# Fitting a helical minibinder to GNAT10

How can a small protein cover a surface where oily side chains lie among charged ones? It has to shield the former from water without leaving the latter buried and unpaired. This is the problem posed by a site on the chloroplastic GCN5-related N-acetyltransferase 10 (GNAT10) of Arabidopsis thaliana.

Target sequence: CASTESLTSLTQNNAAEIELKYLVSQHGWDVRRLNRDDEDEIRRVSLVQAEAFHIPLALFDDFFFMFFQAEVLSALLYKLKNSPPDRYACLVAEQTSETETLSSSSVVGVVDVTAQTESSVLRYFPGVEEYLYVSGLAVSKSQRRKKMASTLLKACDVLCYLWGFKLLALRAYEDDAAARNLYSNAGYSVVETDPLWTSTWIGRKRRVLMSKRFS

Starting minibinder, 86 residues: DPEAQALAWEALRLLSEGEEWEALDKLREAIKINPENAQVYLRYGLILGFKGRHDEAVRAFERAVEVAPTDPVAKSALEFAKMLKE

Co-folded model of the target and the binder:
């Protein structure tokens, strides 16, 4: 199949990655890395992130959303500037198009992938020195969410392979059955639930550490 | 202070990944090392407000105004937080 040959080319030639910009194309969704030279795309991504992470019932909604979005944008810019390209990626999802035209206005889903060495994860995986952490999965309310989210997660698998990692990890809230089912269907397994006493914050919801291993 | 600066950037990274409670912890550590950074108090208060911790948010914004009395963002955040607390 042509897709197998394309994947092999991606692992062997970084310059060819520009021509093959999509890591995964399935279910009507194309996933690629955020274009760090496109200011409009960076702002669009920060909006998608802010809308997904913002608590819509908060009393600060109108005033603090603008401030929150500015903080999210600043954080994204910091990561793009200060992270090596093989240790951090912001992956963006857009609807498949026949024209291959890139437009920052088409981005409707994102996920971050970051190389980490946190002991809170590594203590469960003897012999593993670092892993890729999946975080910030955010999809626009106006789009089909399950297929877009699963395609984003598949692109994380591709990066894990391309960067030579053997372990993907993420956390989901224990009471979020939809998210846990999404990750389980993507091949993640439960590792551990946060102990209640590890947080100093009254009202913090517990999370489940989930992982996906590659041989 | 390099240590306080590193904690502030770690908090920013955690916030960008949706790890707001962990970001709060890093900001608390940054405050302990350098209690004169208004931006840290503003970020701390903003996240606390989103989590419904209104009394704590007001106190954080009060410190931001105390440290930077001419900063209009700090003043606006404090006034808004006080209004919502009531």
């Amino acid at each position: 199949c042509a897709s197998t040959e394309s994947l092999t080319s991606l692992t062997q030639n970084n310059a060819a990655e520009i021509e093959l910009k999509y890591l995964v194309s399935q279910h009507g969704w194309d996933v690629r890395r955020l274009n760090r030279d496109d200011e409009d795309e960076i702002r669009r991504v920060s909006l998608v992130q802010a809308e997904a992470f913002h608590i819509p019932l908060a009393l600060f909604d109108d005033f603090f959303f603008m401030f929150f979005q500015a903080e999210v944008l600043s954080a994204l810019l910091y990561k793009l500037k200060n992270s090596p390209p093989d240790r951090y990626a912001c992956l963006v999802a857009e609807q498949t198009s026949e024209t291959e035209t890139l437009s920052s206005s088409s981005v409707v889903g994102v996920v971050d992938v970051t190389a980490q060495t946190e002991s809170s994860v590594l203590r469960y995986f003897p012999g593993v020195e670092e892993y890729l952490y999946v975080s910030g999965l955010a999809v626009s309310k106006s789009q089909r969410r399950k297929k877009m989210a699963s395609t984003l997660l598949k692109a994380c698998d591709v990066l894990c392979y391309l960067w030579g990692f053997k372990l993907l990890a993420l956390r989901a809230y224990e009471d979020d059955a939809a998210a846990r089912n999404l990750y389980s269907n993507a091949g993640y397994s439960v590792v551990e639930t946060d102990p209640l006493w590890t947080s100093t914050w009254i009202g913090r919801k517990r999370r489940v550490l989930m992982s996906k291993r590659f041989s | 202070d390099p240590e306080a600066q590193a904690l502030a950037w770690e908090a920013l990274r955690l916030l960008s990944e949706g790890e707001e409670w962990e970001a709060l912890d890093k900001l608390r550590e940054a405050i302990k090392i350098n209690p004169e950074n208004a931006q840290v108090y503003l970020r701390y208060g903003l996240i606390l407000g989103f989590k419904g911790r209104h009394d704590e948010a007001v106190r954080a914004f009060e410190r931001a105004v105390e440290v930077a009395p001419t900063d209009p963002v700090a003043k606006s955040a404090l006034e808004f937080a006080k209004m919502l607390k009531e």

Each round makes one mutation in the running best and is compared with it. All structures, and all verdicts on stronger, weaker or unchanged binding, are computed rather than measured.

## Binder helices 1 and 3

What does F50I do in helix 3? The starting design cannot be placed reliably on the target, so binder Phe50 has no contacts to describe.

The mutation is predicted to be deleterious, though with some doubt. The variant's placement is also uncertain, so contacts cannot explain the result. The starting design remains the running best.

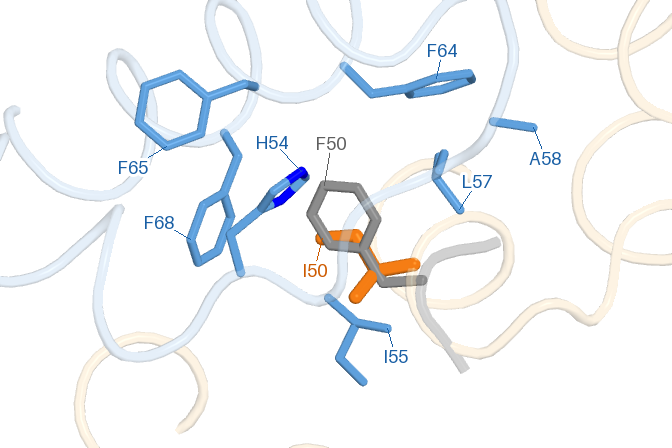
F50I, with the old side chain in gray, the new one in orange and target residues including His54, Ile55 and Phe68 in blue. In every panel, a dashed line is a polar contact in that particular model; a bond that most other predictions lack is treated as absent in the text.

How does E10Y fare in helix 1? Any target partners of binder Glu10 are likewise unknown.

Exchanging this charge for an aromatic ring is predicted to be deleterious and is set aside. There is again no dependable complex from which to infer a reason.

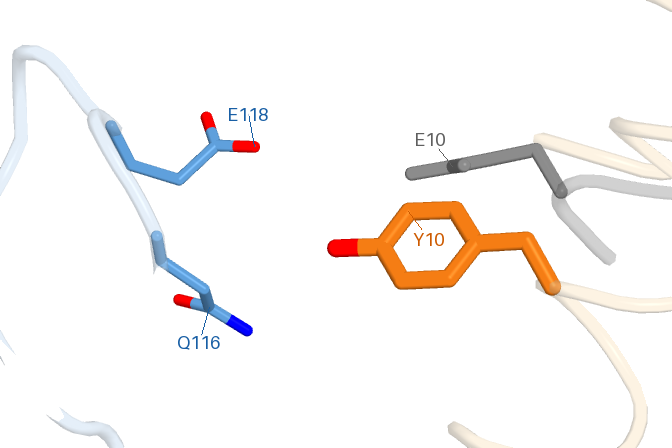
E10Y, shown with target Gln116 and Glu118.

What happens with F50M? Binder Phe50, with no established contacts, gives way to an unbranched, sulfur-containing chain.

This is predicted to be strongly beneficial, and the variant becomes the running best. The binder now has a well-defined position, with Met50 against target His54 and Phe68. Flexible methionine may follow a contour that neither a rigid ring nor branched isoleucine can match.

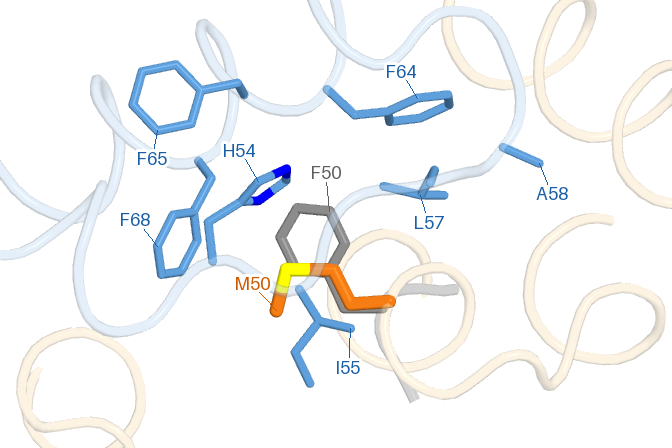
F50M among target residues including His54, Ile55, Phe64 and Phe68.

What is the effect of W9F? In helix 1, binder Trp9 rests against target Tyr78.

The swap is predicted to be deleterious, so Trp9 stays. Phe9 still meets Tyr78, and binder Glu17 and Arg43 gain contacts, while binder Ser16 loses target Val72. These shifts give no clear explanation, although the smaller, wholly nonpolar ring may suit this spot less well.

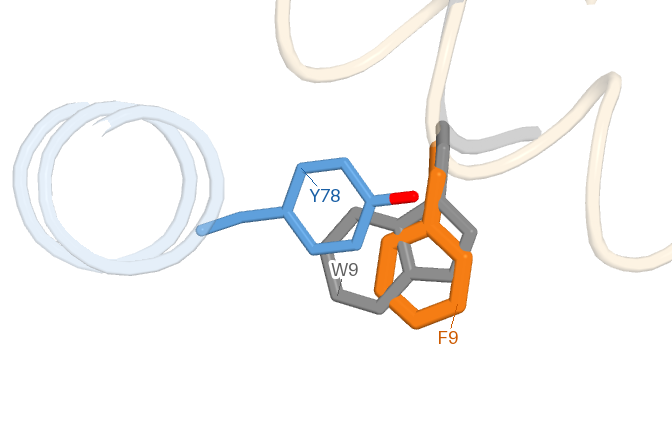
W9F beside target Tyr78.

How does the design respond to G49L? Binder Gly49, in helix 3, only grazes target Leu57.

The mutation is predicted to be neutral and is not kept. Leu49 lies against target Leu57 and Phe64, and binder Glu22 and Arg43 gain contacts, but binder Val73 parts from target Phe67. The gains and the loss may cancel out.

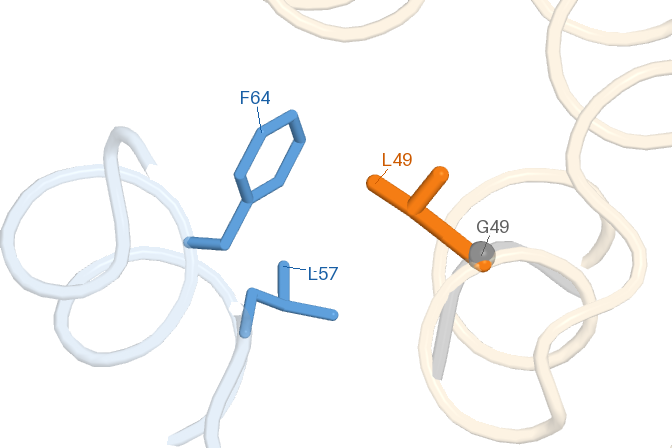
G49L with target Leu57 and Phe64.

What does G49M do at the same position? It too replaces the glycine that brushes target Leu57.

Methionine is predicted to be beneficial here and joins Met50 in the running best. Met49 meets target Phe64, while binder Leu84 shifts from target Ala58 and Phe64 to Phe60. Both leucine and methionine suit a helix better than glycine, so the difference more likely lies in how an unbranched chain fits among its neighbors.

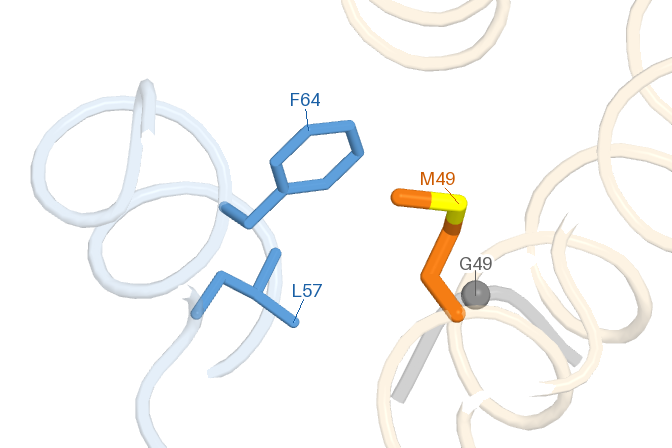
G49M with target Leu57 and Phe64.

## Binder helices 5 and 2

What follows from V73E? In helix 5, binder Val73 sits against target Phe67.

The mutation is predicted to be strongly deleterious and is dropped. The binder no longer has a reliable position on the target. A plausible cause is that glutamate would shed water beside a nonpolar ring, and nearby target Glu71 could add repulsion.

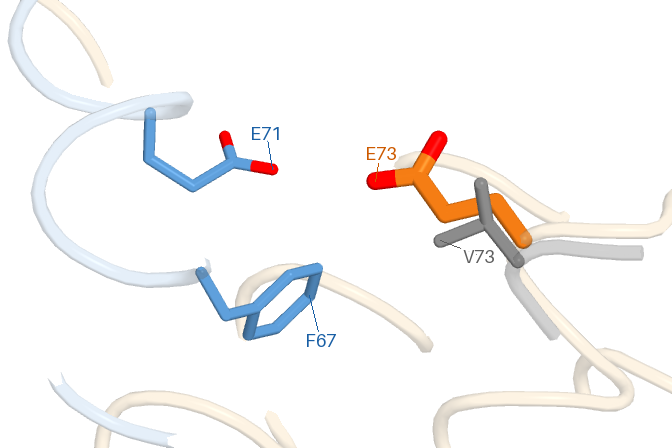
V73E near target Phe67 and Glu71, with the old binder laid onto the new pose.

How does L24P play out in helix 2? Binder Leu24 makes no consistent contact with the target in the running best.

Proline is predicted to be strongly deleterious, leaving the complex poorly defined, so Leu24 stays. Proline lacks the backbone hydrogen-bond donor that a helix needs. The damage probably comes through the binder's own fold.

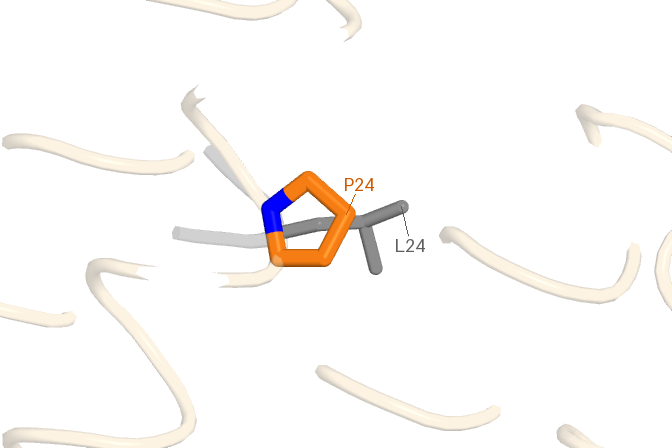
L24P, with the old binder laid onto the new pose and no target residue close enough to draw.

What comes of W21M, in the same helix? Binder Trp21 lies along Gly203 and Arg204 in a target loop.

This mutation is predicted to be strongly deleterious and is not carried forward. No trustworthy placement remains. Methionine offers neither tryptophan's flat face nor its hydrogen-bond donor, and it may be a poor partner for this polar loop.

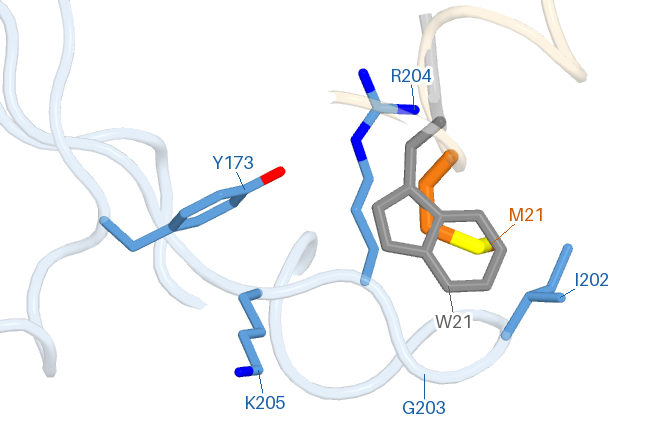
W21M with target Tyr173 and the stretch from Ile202 to Lys205.

## Around the target's Phe68 helix

What does L12Y do? In helix 1, binder Leu12 nestles against target Glu71, Ser74 and Ala75.

Tyrosine is predicted to be strongly deleterious, and the running best is unchanged. The variant cannot be positioned with confidence. A broad, rigid ring may be too much for the space between the binder and target helices.

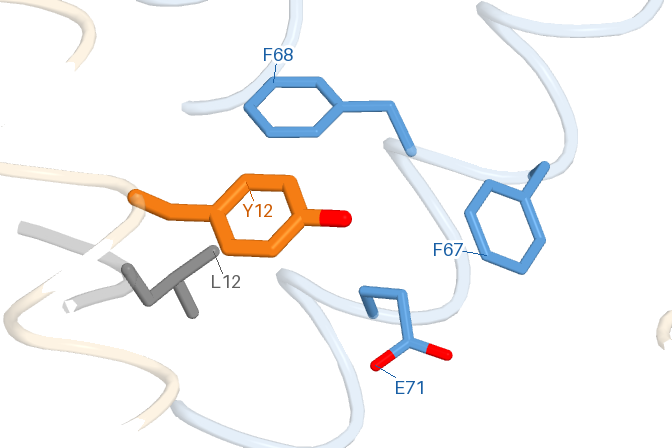
L12Y near target Phe67, Phe68 and Glu71, with the old binder laid onto the new pose.

How does E20F fare at the start of helix 2? Binder Glu20 makes only glancing contact with target Phe53 and Tyr173.

The mutation is predicted to be beneficial and enters the running best. Phe20 settles against target Phe53, Ile55 and Phe68. Binder Glu19 switches its hydrogen bond from target Tyr133 to Tyr173. Binder Arg43 and Met49 gain packing with target Glu71 and Leu57 respectively, while binder Glu17 loses packing with target Ser135. The ring likely covers a hydrophobic cluster that a carboxylate could not use.

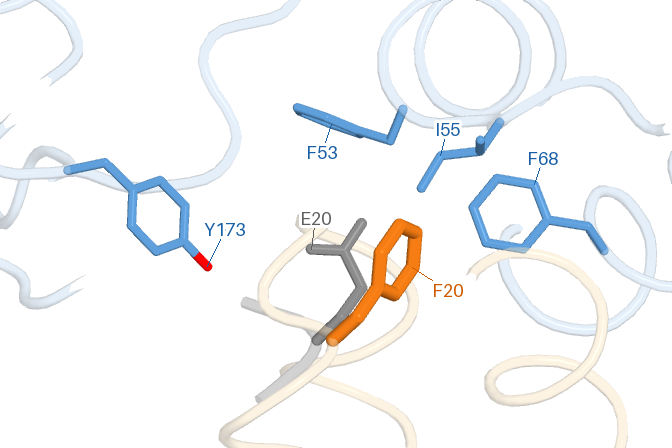
E20F with target Phe53, Ile55, Phe68 and Tyr173.

What is the effect of L12R? Binder Leu12 still touches target Glu71, Ser74 and Ala75.

Arginine is predicted to be neutral, and leucine is retained. Arg12 keeps the contacts with Ser74 and Ala75. Binder Arg13, Glu19 and Leu46 gain packing, but Glu19 loses its hydrogen bond to target Tyr173, and binder Glu22 loses its salt bridge to target Arg207. Arginine's slender stem may stand in for leucine where a ring cannot, although tyrosine was tried without Phe20 present.

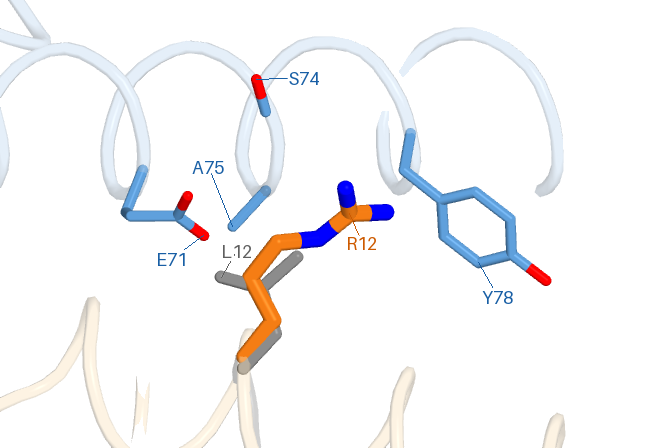
L12R with target Glu71, Ser74, Ala75 and Tyr78.

## Target Tyr78 and the Arg204 loop

What happens with W9Y? In the running best, binder Trp9 now touches both Tyr78 and Lys79 of the target.

The exchange is predicted to be neutral and is not adopted. Tyr9 keeps Tyr78 but lets go of Lys79. Tyrosine and tryptophan both carry a polar group that phenylalanine lacks, which may matter here, though W9F was made in a different running best.

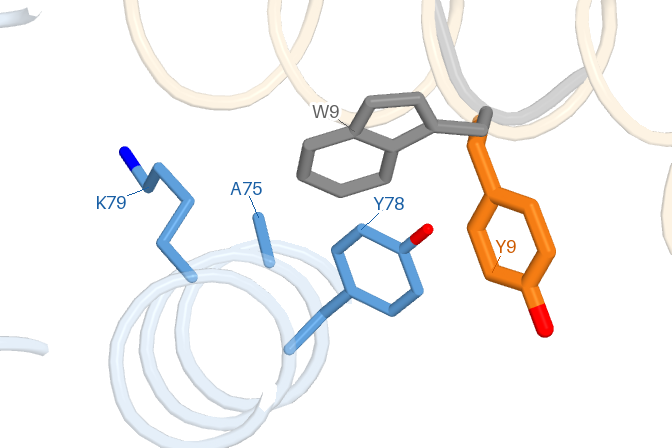
W9Y with target Ala75, Tyr78 and Lys79.

How does the design respond to W21Q? Binder Trp21 now leans on target Trp201 and Arg204.

Glutamine is predicted to be neutral, so Trp21 remains. Gln21 still touches Arg204 and forms a hydrogen bond to the backbone of target Lys205. Binder Leu46 gains target Phe64, but binder Phe20 loses target Phe53, and binder Glu19 and Glu22 lose salt bridges. The new hydrogen bond, which methionine could not readily make, may offset these losses. Phe20, absent when W21M was tried, may also make the design more tolerant.

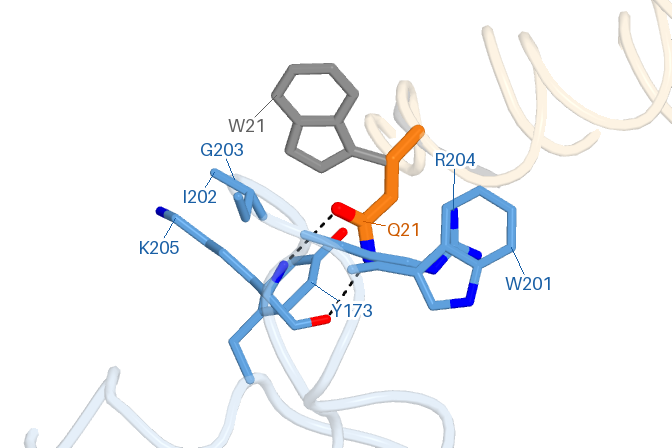
W21Q with target Tyr173 and the stretch from Trp201 to Lys205.

## The whole interface

The best design overall carries E20F+G49M+F50M, a combination predicted to be strongly beneficial relative to the start.

Its sequence: DPEAQALAWEALRLLSEGEFWEALDKLREAIKINPENAQVYLRYGLILMMKGRHDEAVRAFERAVEVAPTDPVAKSALEFAKMLKE

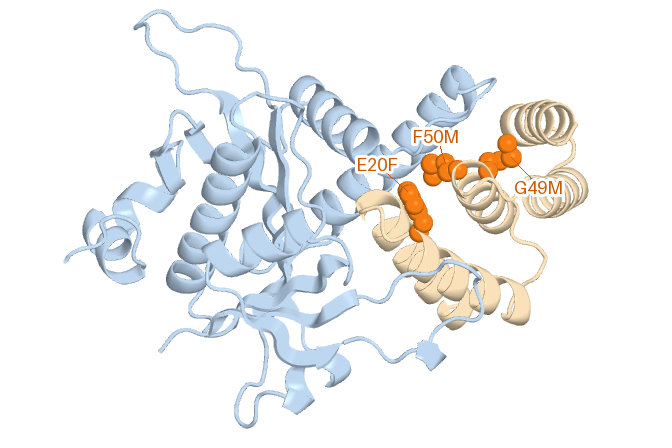
The whole final complex, with the target in pale blue, the binder in pale orange and the side chains of E20F+G49M+F50M as orange spheres.

The predictions favor well-fitted hydrophobic cover for target Phe53, Ile55, Leu57, Phe64, Phe67 and Phe68. On the binder, that means flexible methionine at position 50 above all, methionine at 49, an aromatic ring at 20 and a nonpolar residue such as valine at 73. Nearby, binder Glu19, Glu22 and Asp25 pair with target Arg204 or Arg207 in the model, though no round tests them directly.

Elsewhere on the binder, the predictions accept leucine or arginine at position 12, tryptophan or tyrosine at 9, and tryptophan or, with Phe20 present, glutamine at 21. They argue most strongly against tyrosine at 12, methionine at 21, proline at 24 and a negative charge at 73, and also against phenylalanine at 9, tyrosine at 10 and probably isoleucine at 50. Overall, they favor intact helices whose side chains match the target in shape as well as polarity.